User: A glycine sits in a loop just past an acidic helix end on my target, an anti-anti-sigma factor from Thermomonosporaceae. How does my nanobody meet this site?

Target: MTVWRITDGEGGLDSGARAAAPRYDIVEHDTALLRIAAASASPRLQMSGEIDVSNAPDVGNALHAAQARMPGDLHVDLTAVEFVDVAGLRAFTKAARDLDEHGRLLVLHAVSPHIDRLFAMIGWHTSPGLQIHCRPRR

Starting nanobody: EVQLVESGGGLVQAGGSLGLSCSASGLISRIRSTGWYRQAPGKQREFVARIRSDGSIKYADTVKGRFTISRDNAKNTVYLQMNSLKPEDTAVYYCSSVLYGRSRYWGQGTLVTVSS

Modelled complex:
Amino acid sequence: MTVWRITDGEGGLDSGARAAAPRYDIVEHDTALLRIAAASASPRLQMSGEIDVSNAPDVGNALHAAQARMPGDLHVDLTAVEFVDVAGLRAFTKAARDLDEHGRLLVLHAVSPHIDRLFAMIGWHTSPGLQIHCRPRR
Amino acid sequence: EVQLVESGGGLVQAGGSLGLSCSASGLISRIRSTGWYRQAPGKQREFVARIRSDGSIKYADTVKGRFTISRDNAKNTVYLQMNSLKPEDTAVYYCSSVLYGRSRYWGQGTLVTVSS
Repeated sequence: MTVWRITDGEGGLDSGARAAAPRYDIVEHDTALLRIAAASASPRLQMSGEIDVSNAPDVGNALHAAQARMPGDLHVDLTAVEFVDVAGLRAFTKAARDLDEHGRLLVLHAVSPHIDRLFAMIGWHTSPGLQIHCRPRR
Repeated sequence: EVQLVESGGGLVQAGGSLGLSCSASGLISRIRSTGWYRQAPGKQREFVARIRSDGSIKYADTVKGRFTISRDNAKNTVYLQMNSLKPEDTAVYYCSSVLYGRSRYWGQGTLVTVSS
């Protein structure tokens, strides 16, 4: 039986402590253009490469599988994502809306300033259920 | 950066009513949404209701029509009014807030027991 856990900021305080890096042991998608891996032990995904209309459905499918597998907010590491077109942005906002129906968030981590600006330009940075964390500036 | 304290839990007869409160302190200006979640022993924690800073509200289907979420901005408090309570509403009820640019925060929980 899978239970929702209070490991996401438990105790009502953001201490700034980081959890250990998750193991991404499930390969959801693996092509020359895009790799998507998920953790079996936590609601986290890692993506690398480029997201466009050719693979946006695969992004959506990976997000859907992850949300069905584990409860809690869903976290996506975008450190190694170089490009996202509108179809990819839509895959993220659709997943966020689906999660919001159940009081959950889609949290995008290490979003490049360029991708963050794209979300903002089309007004999707405030989509229900979506939380965006940008990469640190240098 | 946000502390959440639940209150109002207790024992109530089936068919009765109970009001829960969630008081927030700290960096409350960044709160994007606050909601209620509950966990019965041996079950998954489930969503109950949430209210966003823009005032929009969402309820779980299992509580629609019986529970009402509301917010008093002057007191930085979110309420959950629970009416027509059933034994299956027995759970620890948790308040949770989401802040812009931060993780989700949780309160300590308050126990609600509904007896037949």

Reply: Structures and outcomes here all come from computation, with no assay behind them. Numbering runs sequentially along each chain. That glycine is target G103, whose backbone hydrogen-bonds to binder Y37 and R104. Around it, binder R50, K58 and R104 form salt bridges with target D100, E101 and D73, respectively. The binder's CDR1 and CDR3 loops also reach a target strand at Q131.

User: What does R32N do in CDR1?

Reply: Predicted binding is essentially unchanged, so the starting design remains the reference, our best so far. The arginine hydrogen-bonds to target Q131 and the backbone of S127 and L130. The shorter asparagine finds no lasting contact and the pose shifts, suggesting those bonds add little net benefit here.

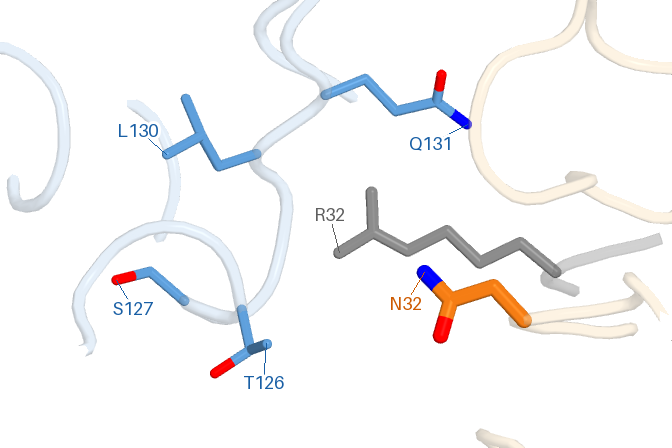
R32N near target S127, L130 and Q131, with the old side chain gray, the new one orange and target residues blue. Only one of the repeated predictions is pictured each time, with dashes for its possible hydrogen bonds; the text counts only contacts that most of the models share.

User: And R102G in CDR3?

Reply: The modelled interaction stays about as strong, and the reference stands. Although the binder moves, position 102 still bonds to target Q131 through its backbone, which glycine can supply too.

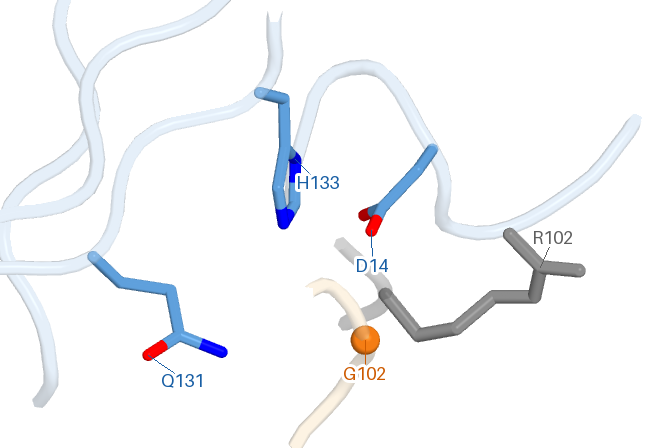
R102G beside target D14, Q131 and H133.

User: What if R32N comes with its neighbour S33Y?

Reply: This candidate is predicted to improve binding and becomes the reference. Binder N32 only grazes target Q131, but Y33 reaches the backbone of target G103 with a hydrogen bond, where serine has no steady partner. Binder R52 also gains a bond to the target's T126 backbone, and K58 settles against target D100. Since R32N alone is neutral, the tyrosine probably drives the gain, at least alongside N32.

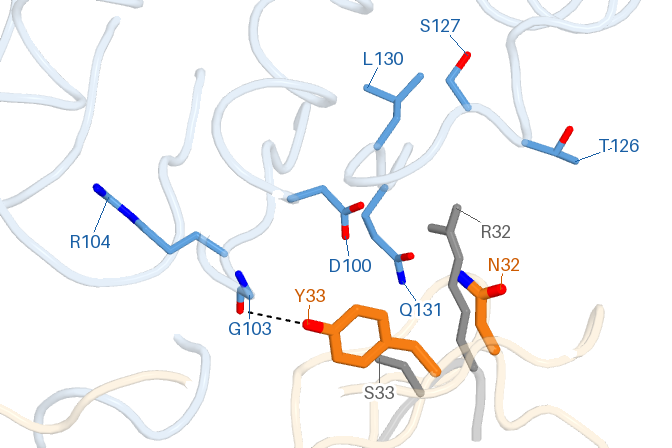
R32N and S33Y with target D100, G103, T126 and Q131.

User: From there, how does N32F fare with R104H in CDR3?

Reply: There is a large predicted loss, and the binder cannot be placed reliably. Binder N32 has little contact to lose, whereas R104 links target D73 and G103. A shorter, mostly neutral histidine would struggle to keep that salt bridge, though the bulky phenylalanine may contribute too.

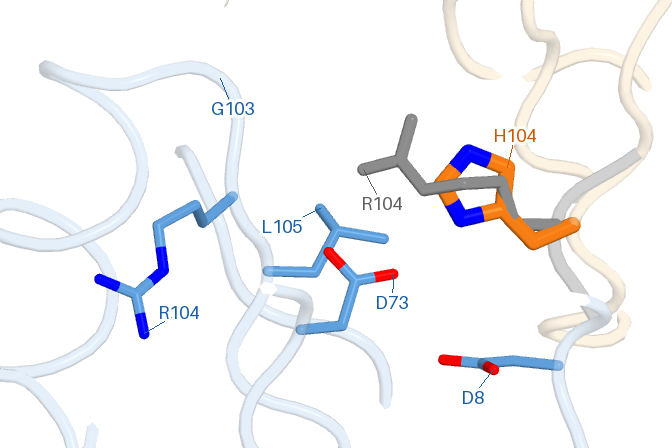
R104H laid onto the earlier design's pose, near target D73, G103 and L105.

User: What about Y33N?

Reply: The modelled interaction gets weaker, so Y33 stays. The bond to target G103 disappears, the pose shifts, and asparagine merely brushes target L105. Like serine, it can form hydrogen bonds but seems too short to reach this partner.

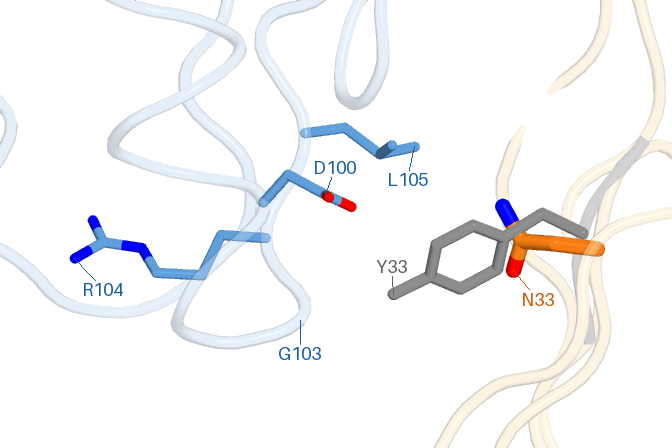
Y33N beside target G103 and L105.

User: How do V98L and L99N do together in CDR3?

Reply: Predicted binding is sharply reduced, with no dependable pose. In the reference, V98 rests against target L105 and Q131, while L99 only skims Q131. Leucine might crowd the valine's space, or polar asparagine might unsettle the loop; this candidate cannot separate the two.

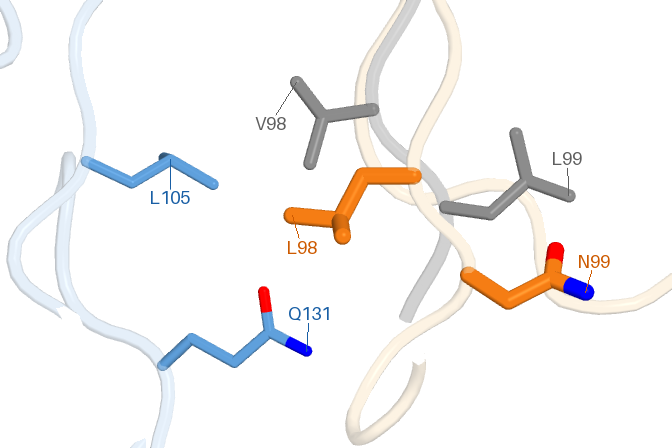
V98L and L99N with target L105 and Q131.

User: What happens with R102A?

Reply: It makes no appreciable difference to predicted binding and is not kept. The pose moves, but arginine and alanine alike sit at the fringe of target Q131 and H133. As with glycine, the long charged side chain appears dispensable.

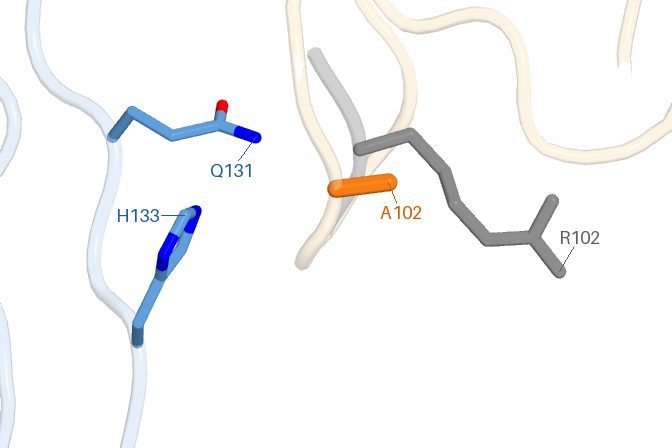
R102A near target Q131 and H133.

User: And R102Y with R104H?

Reply: The pair is predicted to impair binding severely, leaving the binder's placement uncertain. Binder R102 hardly engages the target, so suspicion again falls on losing the hold of R104 on target D73 and G103. However, tolerance of small residues at 102 does not show that tyrosine fits.

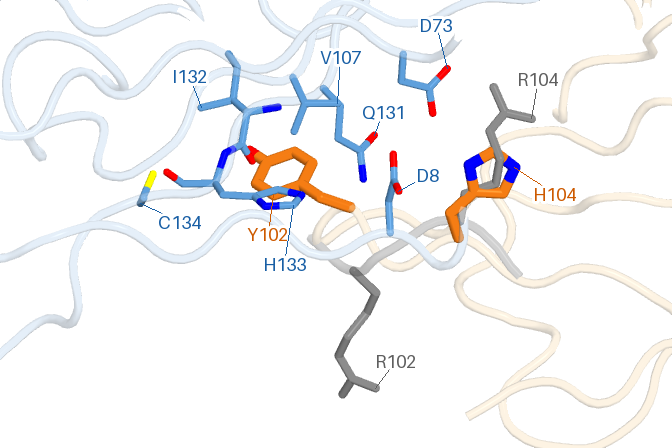
R102Y and R104H laid onto the earlier design's pose, near target D73, Q131 and H133.

User: What does K58R do in CDR2?

Reply: Predicted binding holds level, and the reference keeps K58. Lysine lies against target D100 and E101 and pairs its charge with E101. Arginine moves the salt bridge to D100 while still leaning on E101, apparently an even trade on this acidic helix.

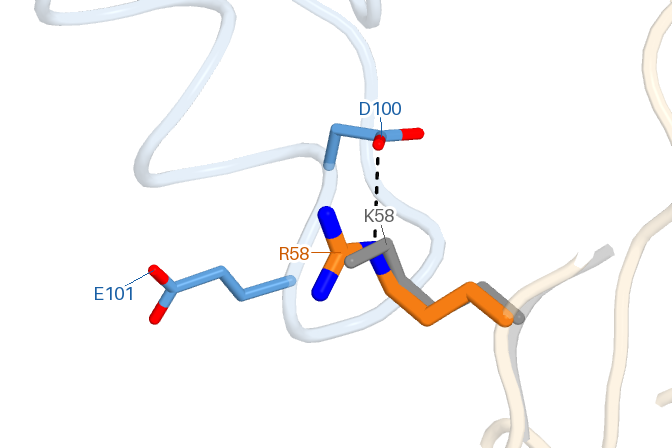
K58R with target D100 and E101.

User: And the opposite exchange in that loop, R50K?

Reply: The modelled interaction gets much weaker, and no trustworthy pose emerges. Binder R50 forms a salt bridge with target D100. Lysine keeps the charge, so this position probably needs arginine's reach or its broad, flat hydrogen-bonding group.

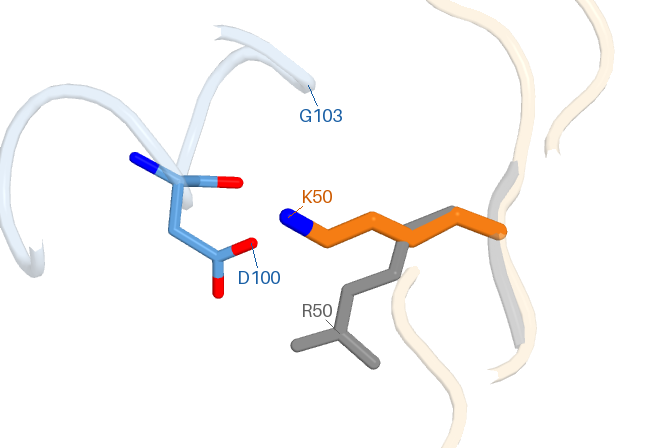
R50K laid onto the earlier design's pose, near target D100 and G103.

User: How about G101Q with R104I in CDR3?

Reply: A large predicted loss follows, with the complex too uncertain to read. Isoleucine cannot reproduce arginine's polar contacts with target D73 and G103. Binder G101 lies lightly along target Q131, I132 and H133, where glutamine might crowd the strand or alter the loop. Either replacement could be responsible.

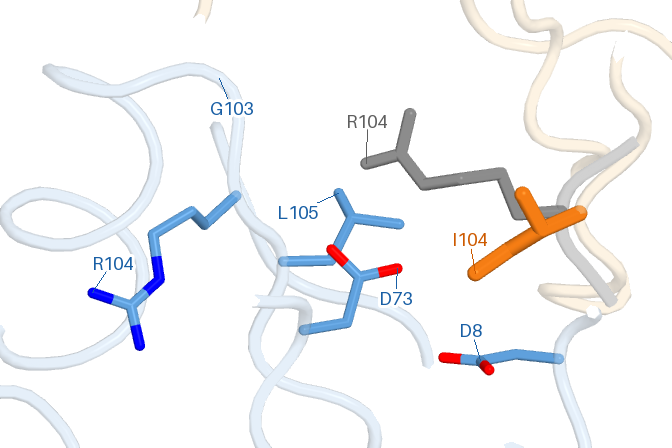
R104I laid onto the earlier design's pose, near target D73, G103 and L105.

User: What comes of R52I in CDR2?

Reply: Predicted binding is greatly reduced, and the binder has no convincing placement. The arginine hydrogen-bonds to the backbone of target T126 and lies against P128. Short, branched isoleucine has no side-chain donor and probably cannot span the gap to that loop.

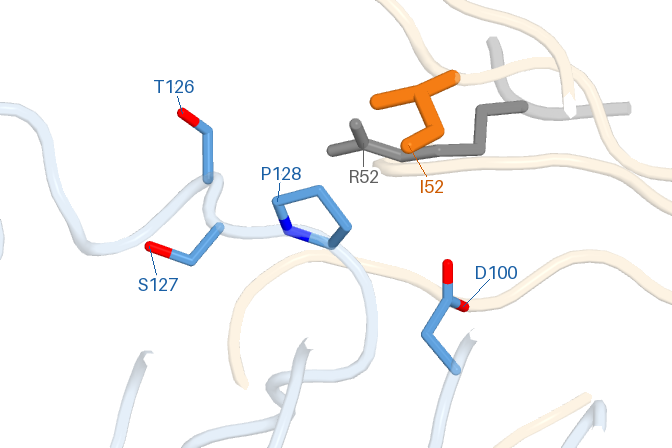
R52I near target D100, T126 and P128.

User: And L99F in CDR3?

Reply: The modelled interaction gets stronger, making this candidate the reference. Leucine barely meets target Q131; with phenylalanine, the pose adjusts, the backbone at 99 hydrogen-bonds to Q131, and binder Y100 comes to rest on target T126. Because that bond comes from the backbone, the ring may help indirectly by shaping CDR3.

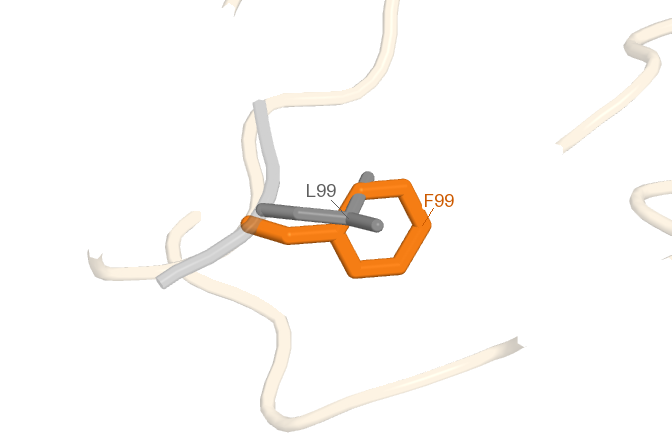
L99F, with no target residue close enough to be drawn.

User: On that reference, what do Y33F and the CDR3 replacement S103K do?

Reply: They are predicted to impair binding heavily. Binder F33 still contacts target L105 but, lacking the hydroxyl, loses the bond to G103. Binder S103 grazes target G9, E10 and H133, and lysine grazes only E10. Elsewhere, binder R52 loses its bond to target T126, and K58 its packing on target D100. The missing hydroxyl is a plausible cause, but the lysine cannot be cleared.

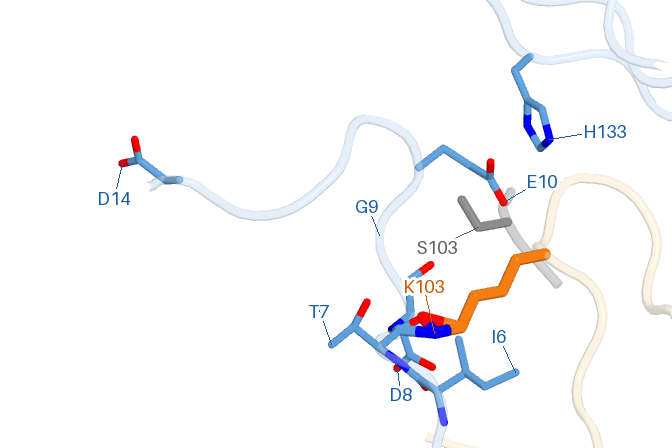
S103K near target G9, E10 and H133.

User: What if N32R restores the original residue?

Reply: The result is a large predicted loss. In this reference, N32 hydrogen-bonds to target Q131 and the L130 backbone. Arginine does the same, so local contacts do not explain the outcome. The pose shifts, however: binder R52 leaves target T126 and P128 for a salt bridge with D100, binder K58 stops packing on D100, and binder Q44 meets target P71. Since the exchange is neutral in the starting design, arginine's length may be costly only with Y33 and F99 present.

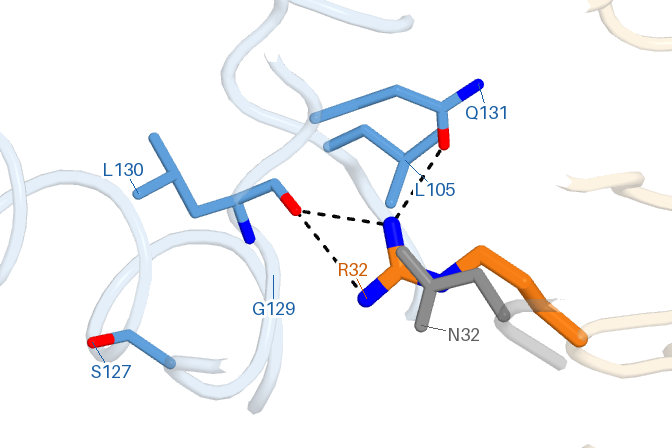
N32R beside target S127, L130 and Q131.

User: How does R52W fare?

Reply: Predicted binding is strongly reduced. Tryptophan keeps the contacts with target T126 and P128, but the binder repositions. Its Y33 leaves target G103 and L105 for D100 and P128, its N32 meets T126, and its Y37 loses the bond to G103. Accommodating the bulky ring seems to cost the hold on the glycine loop.

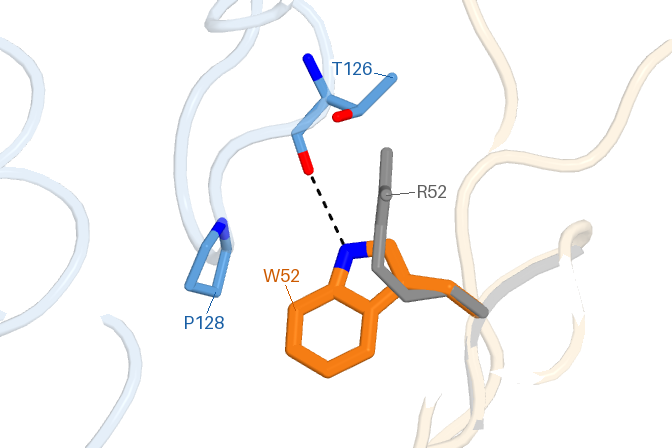
R52W near target T126 and P128, with the old binder laid onto the new pose.

User: And R50I with V98L?

Reply: The modelled interaction becomes far weaker, without a reliable pose. Isoleucine cannot form the salt bridge to target D100, and leucine may fit poorly against target L105 and Q131. The R50K result makes position 50 a likely cause, but V98L is never tested alone.

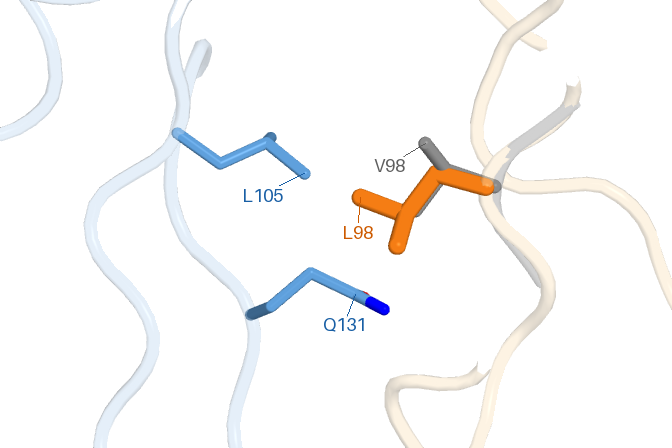
V98L laid onto the earlier design's pose, beside target L105 and Q131.

User: Which design is best overall, and what does this target want?

Reply: The best carries R32N, S33Y and L99F, with a large predicted gain over the start and a confidently modelled interface.

Final nanobody: EVQLVESGGGLVQAGGSLGLSCSASGLISRINYTGWYRQAPGKQREFVARIRSDGSIKYADTVKGRFTISRDNAKNTVYLQMNSLKPEDTAVYYCSSVFYGRSRYWGQGTLVTVSS

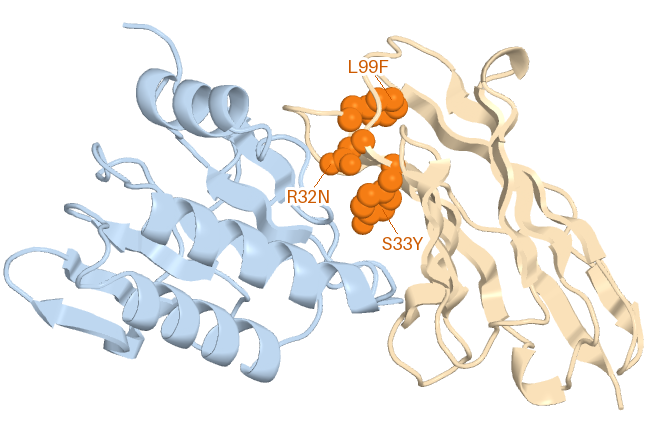
The final complex, with the target pale blue, the binder pale orange and the side chains from R32N, S33Y and L99F as orange spheres.

The predictions favor hydrogen bonds to the backbone of target G103 from binder Y33, R104 and framework Y37, with aromatic F47 packed alongside. They also favor positive charges facing the target's acids: arginine at binder 50 for D100, lysine or arginine at 58 for the D100 and E101 patch, and probably arginine at 104 for D73, though that position only changes in paired replacements. Binder R52 suits the target's T126 to P128 loop, apparently by offering reach without a bulky ring.

Along the target's Q131 strand, the preferred binder has compact, polar N32, small, hydrophobic V98 and aromatic F99, with backbone bonds from 99 and 102. Position 102 tolerates glycine or alanine in earlier references.

The predictions argue against shortening Y33, exchanging R50 even for lysine, putting isoleucine or tryptophan at 52, or restoring R32 in the final design. Keeping a residue's charge or local contacts is not always enough, so each replacement is best judged across the whole interface.